# A nanobody interface on an anti-sigma factor antagonist

The surface that the binder covers on the anti-sigma factor antagonist of a Poribacteria bacterium consists of a β-strand edge, the helices on either side of it and several adjoining loops. The binder is a nanobody of 123 residues. Every structure described here is a computed model, and every outcome is a prediction drawn from such models rather than a measurement.

Target sequence: MLSGNLVSEKGRAKLMQINIQTKHFTLLEIQGKVIGQDALILKTMLEEHIQGLETQDGTPTLIFDMADVQSMDSAGLGVLITASTQIRQNGGRTLLVNVNRGIKRMMIRTNLTSLFDFPKNLAEAITSSF

Starting nanobody sequence: QVQLQESGGGLVQAGGSLRLSCTTSGFTSGIFSISWFRQAPGEEREFVGAIRVRNGRTDYADSVKGRFTISRDNAKNTFYLQMNSLKTEDTAVYYCAALGRVPGSMFEYDFYWGQGTQVTVSS

Numbering is sequential along each chain and follows no antibody scheme. Each step makes one or more substitutions in the parent sequence, the best nanobody up to that point.

## CDR3 between strand and helices

Binding under the first substitution, methionine 106 to phenylalanine, is predicted to be greatly impaired. Met106, in CDR3, rests against Met45 in a target helix, whereas the variant cannot be placed reliably on the target. A rigid ring may fit poorly where a flexible chain can adapt.

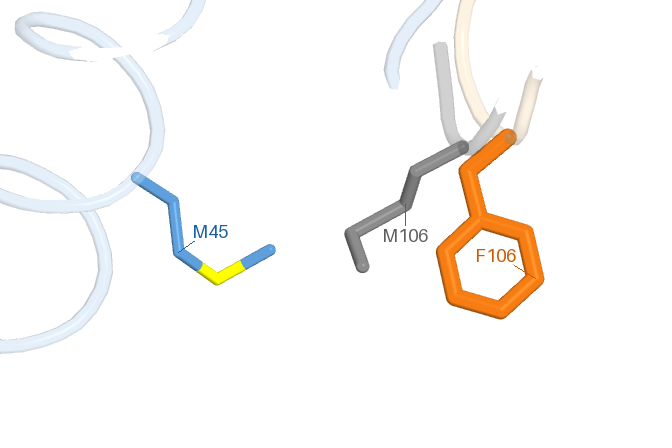
Methionine 106 to phenylalanine beside target Met45, with the old side chain in gray, the new one in orange and the target in blue. Throughout, dashed lines are the polar contacts of just the one model drawn; the text follows the consensus of the predictions, so the two can differ.

Leucine 99 to isoleucine, also in CDR3, reads as a probable gain in modelled affinity. Ile99 keeps the contacts with target Leu122 and Ile126 and adds target Phe25, which binder Tyr109 now meets too. Branching nearer the backbone seems to suit this hydrophobic patch between strand and helix. The variant becomes the parent sequence.

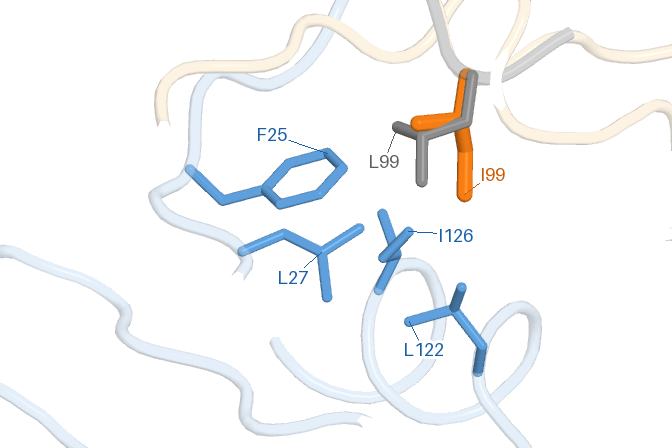
Leucine 99 to isoleucine among target Phe25, Leu27, Leu122 and Ile126.

According to the prediction, phenylalanine 111 to tryptophan makes the binder much worse at holding the target. Phe111 pairs its backbone with that of target Lys23 and lies against target Ile126 and Thr127. With tryptophan, no dependable complex emerges, perhaps because the larger ring cannot fit while the backbones stay paired.

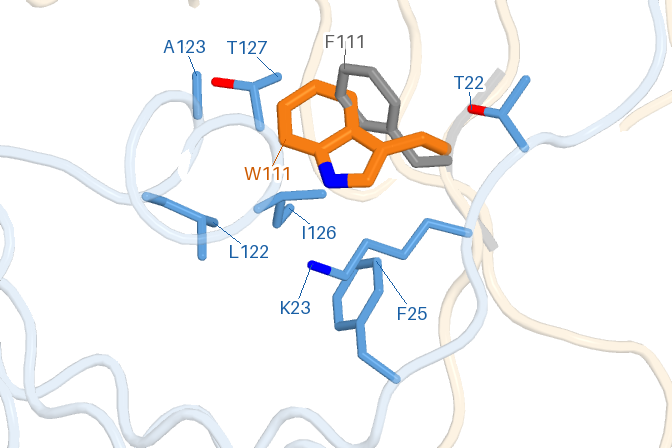
Phenylalanine 111 to tryptophan, overlaid on the parent's pose, near target Lys23, Phe25, Ile126 and Thr127.

Predicted binding is impaired by aspartate 110 to threonine. Asp110 hydrogen-bonds to target His24, while Thr110 only grazes target Asn19. The nanobody settles differently, with its Phe107 exchanging a backbone bond to target Leu27 for one to Gln17, and its Ile99 leaving target Phe25. The aspartate may therefore help keep CDR3 in register.

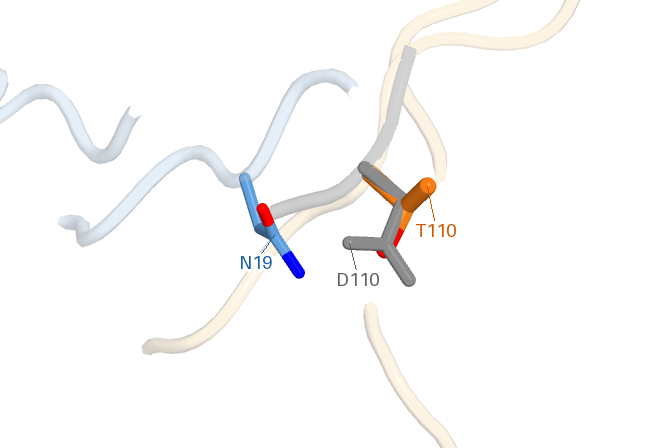
Aspartate 110 to threonine near target Asn19, with the old binder overlaid on the new pose.

## The loops around the target's strands

Arginine 54 to threonine, combined with tyrosine 112 to tryptophan, is expected to cost affinity. In CDR2, Arg54 forms salt bridges with target Glu29 and Asp68, and threonine has no lasting contact. In CDR3, Trp112 keeps target Ile20 and adds Thr22. The lost charge pairing plausibly outweighs the added packing, although the two effects are not separated.

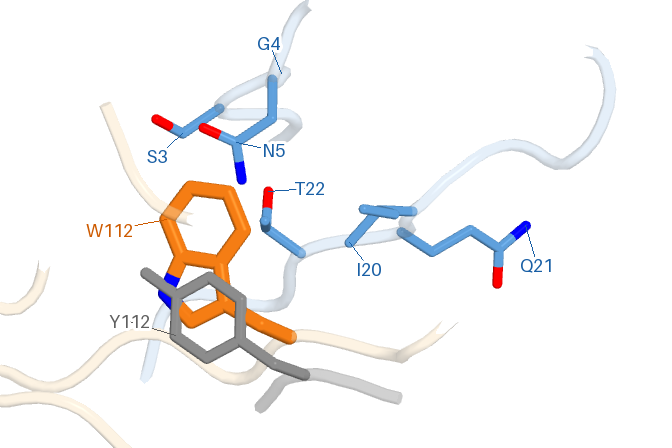
Tyrosine 112 to tryptophan, with target residues including Ile20, Gln21 and Thr22.

In the model, phenylalanine 32 to isoleucine leaves the binder with a far weaker hold. The CDR1 ring covers target Leu27, Glu29 and Leu122, which isoleucine scarcely reaches. A shorter side chain apparently cannot span this surface, and a new salt bridge from binder Arg52 to target Asp65 does not compensate.

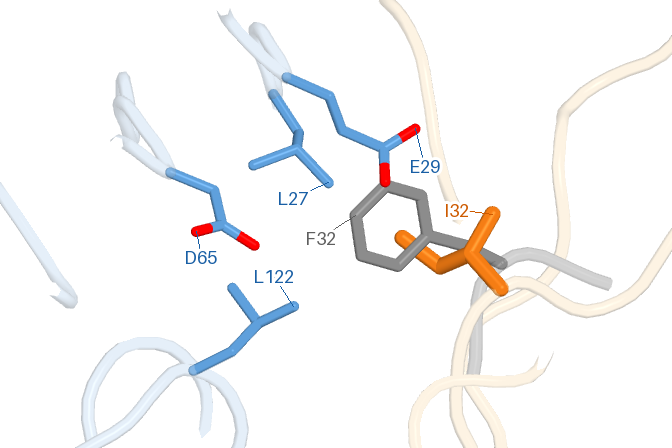
Phenylalanine 32 to isoleucine facing target Leu27, Glu29, Asp65 and Leu122.

Computed binding is severely impaired under tyrosine 109 to methionine. Both side chains contact target Phe25 and Leu27, but the backbone hydrogen bond to Phe25 disappears. The nanobody also moves, and its Glu108 loses hydrogen bonds to target Thr26 and His49. The aromatic ring may brace this part of CDR3 against the strand.

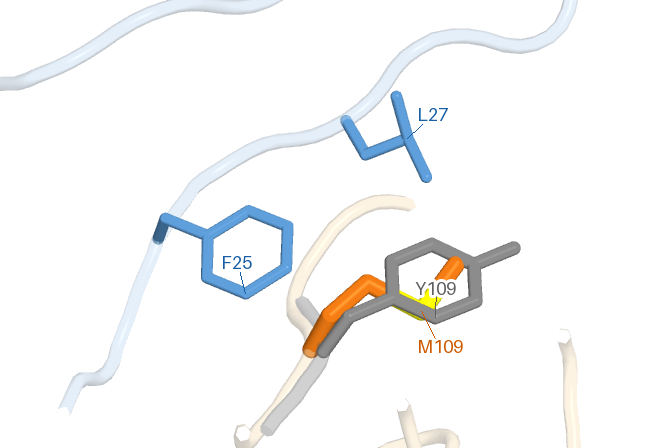
Tyrosine 109 to methionine beside target Phe25 and Leu27.

For valine 102 to threonine, in CDR3, the prediction points to a loss in affinity. Valine only brushes target His24, whereas threonine sits against it, and binder Gln115 gains a hydrogen bond to the backbone of target Gln17. These added contacts do not explain the result.

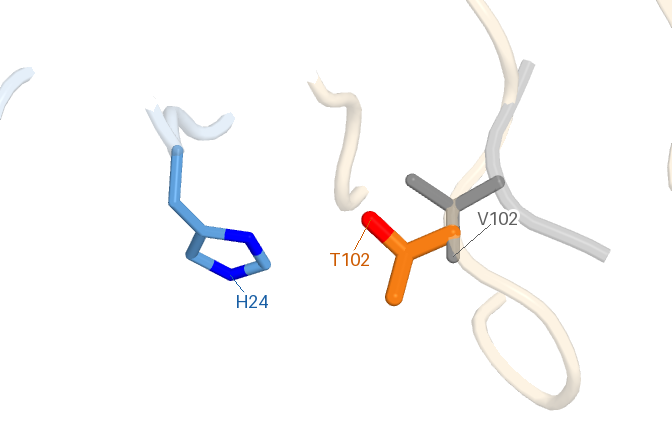
Valine 102 to threonine next to target His24.

## The strand edge and its flanks

By the prediction, glutamate 108 to leucine makes the binder far less able to hold the target. Glu108 nestles among target His24, Thr26 and His49 and hydrogen-bonds to each. Leucine's side chain can form none of these bonds, which probably explains why the variant finds no credible placement.

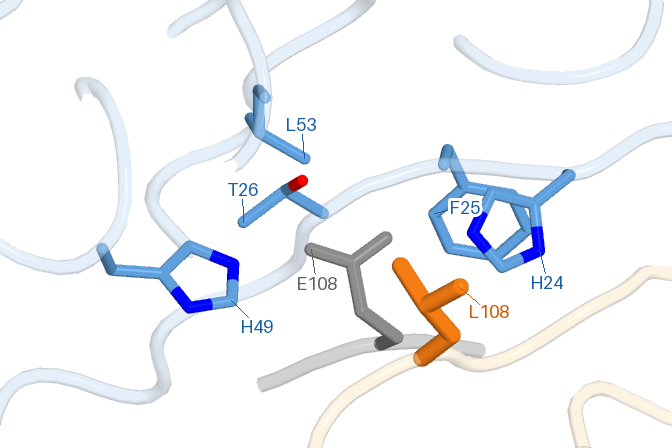
Glutamate 108 to leucine, overlaid on the parent's pose, near target His24, Thr26, His49 and Leu53.

Binding under glutamate 108 to isoleucine together with phenylalanine 111 to tyrosine is predicted to be greatly impaired. The modelled complex is too uncertain to assign new contacts. Isoleucine removes the polar group facing the target's histidines, and tyrosine adds a hydroxyl to the ring that lay against target Ile126 and Thr127. The preceding step suggests that losing glutamate could suffice, so the tyrosine's effect remains unknown.

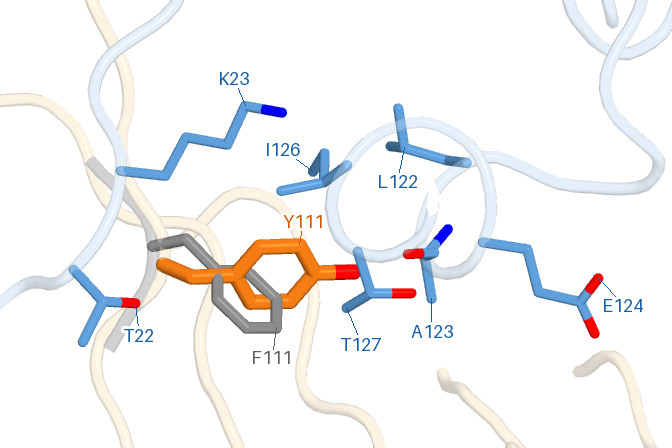
Phenylalanine 111 to tyrosine, overlaid on the parent's pose, near target Lys23, Ala123, Ile126 and Thr127.

Phenylalanine 32 to tyrosine, combined with phenylalanine 107 to leucine, is expected to raise affinity. Tyr32 retains the ring's contacts and adds a hydrogen bond to target Asp65. Leu107 preserves the backbone bond to target Leu27 and the contacts with Leu28 and His49, and also reaches Thr26 and Met45. Elsewhere, binder Asp110 gains a hydrogen bond to target Gln21. The benefit could come from the new hydroxyl, a closer aliphatic fit or both, and both substitutions enter the parent sequence.

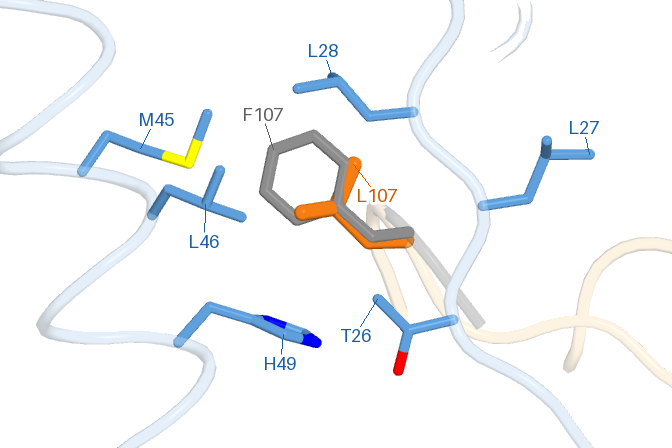
Phenylalanine 107 to leucine among target Thr26, Leu27, Leu28, Met45, Leu46 and His49.

According to the model, tyrosine 32 to asparagine with arginine 52 to asparagine greatly weakens the binder's hold. Asn32 hydrogen-bonds to target Glu29 but gives up the ring's packing and the bond to Asp65. In CDR2, Asn52 hardly meets Glu29, with which arginine formed a salt bridge, and binder Arg54 loses its bridge to target Asp68. Lost aromatic surface and lost charge may both contribute.

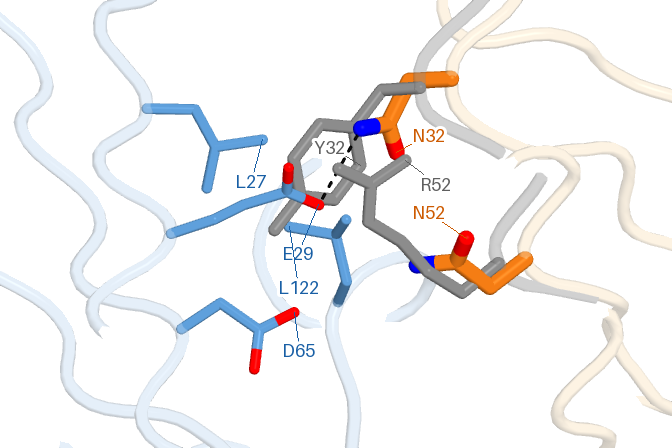
Tyrosine 32 to asparagine and arginine 52 to asparagine, facing target Leu27, Glu29, Asp65 and Leu122.

Predicted binding is severely impaired by leucine 107 to serine with glutamate 108 to tryptophan. No trustworthy arrangement of the complex is found. Serine offers little to the hydrophobic target residues Leu28 and Met45, and tryptophan puts bulk where glutamate bonded to target His24, Thr26 and His49. Either could be responsible.

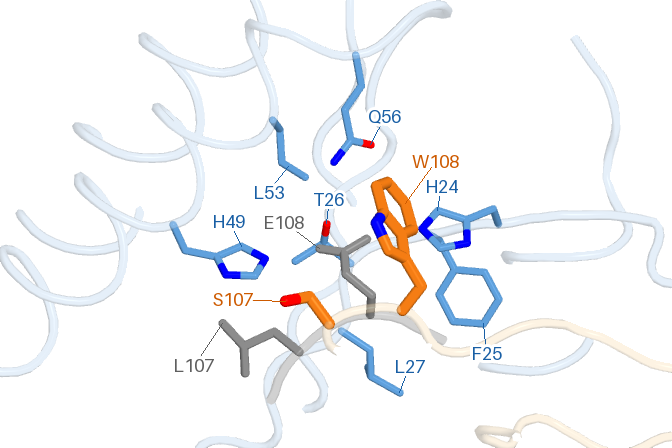
Leucine 107 to serine and glutamate 108 to tryptophan, overlaid on the parent's pose, near target His24, Thr26, Leu27 and His49.

## The target's C-terminal helix and its neighbours

Aspartate 59 to leucine with tyrosine 112 to threonine reads as a large loss in modelled affinity. In CDR2, Asp59 only skims target Asn121, whereas leucine contacts Leu122 and Ala123. Thr112 loses the tyrosine's contact with target Gln21. The nanobody repositions, bringing its Phe111 and Trp113 against target Phe130 and breaking the backbone bond from its Leu4 to target Asn19. The new hydrophobic contacts seem not to repay this disturbance, which cannot be assigned to either substitution alone.

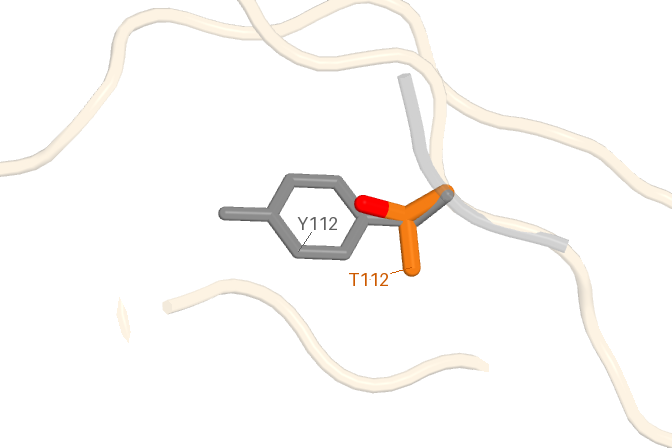
Tyrosine 112 to threonine, with the old binder overlaid on the new pose.

In the prediction, isoleucine 99 to leucine makes the binder worse at holding the target. Restoring the original residue keeps target Leu122 and Ile126 but gives up Phe25, and binder Leu107 loses target Met45. This mirrors the second step and supports the inference that reaching Phe25 matters.

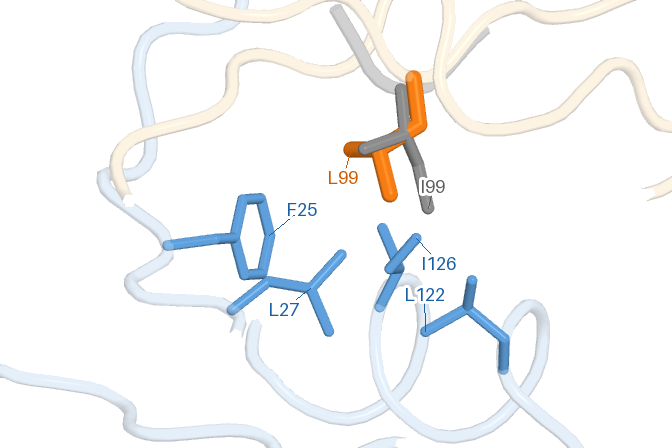
Isoleucine 99 to leucine among target Phe25, Leu27, Leu122 and Ile126.

## The interface as a whole

The best design carries phenylalanine 32 to tyrosine, leucine 99 to isoleucine and phenylalanine 107 to leucine. It is predicted to bind far better than the starting nanobody, and its interface is modelled with confidence.

Final sequence: QVQLQESGGGLVQAGGSLRLSCTTSGFTSGIYSISWFRQAPGEEREFVGAIRVRNGRTDYADSVKGRFTISRDNAKNTFYLQMNSLKTEDTAVYYCAAIGRVPGSMLEYDFYWGQGTQVTVSS

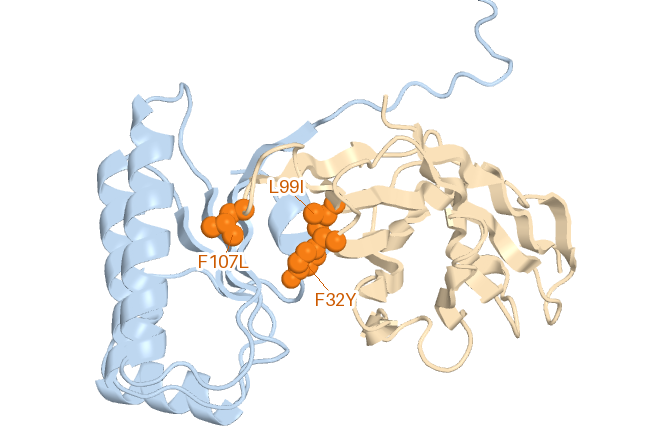
The final complex, with the target in pale blue, the binder in pale orange and the side chains that differ from the start as orange spheres.

The predictions favor a binder whose CDR3 runs along the target's strand edge, pairing backbones through binder positions 107, 109 and 111. The preferred side chains there are leucine, tyrosine and phenylalanine, although the leucine's advantage appears only alongside Tyr32. Between them, Glu108 and Asp110 supply acidic hydrogen-bond partners for the polar patch around target His24. Binder Ile99 links target Phe25 to the C-terminal helix, and a flexible Met106 meets target Met45. Outside CDR3, the models favor an aromatic ring at position 32 and keeping Arg52 and Arg54 opposite the target's acidic Glu29 and Asp68.

The predictions argue against larger rings at binder positions 106 and 111, hydrophobic replacements for Glu108, loss of the ring at 32 or 109, and threonine at 102 or 110. They also disfavor new contacts gained at the expense of the strand pairing or the salt bridges.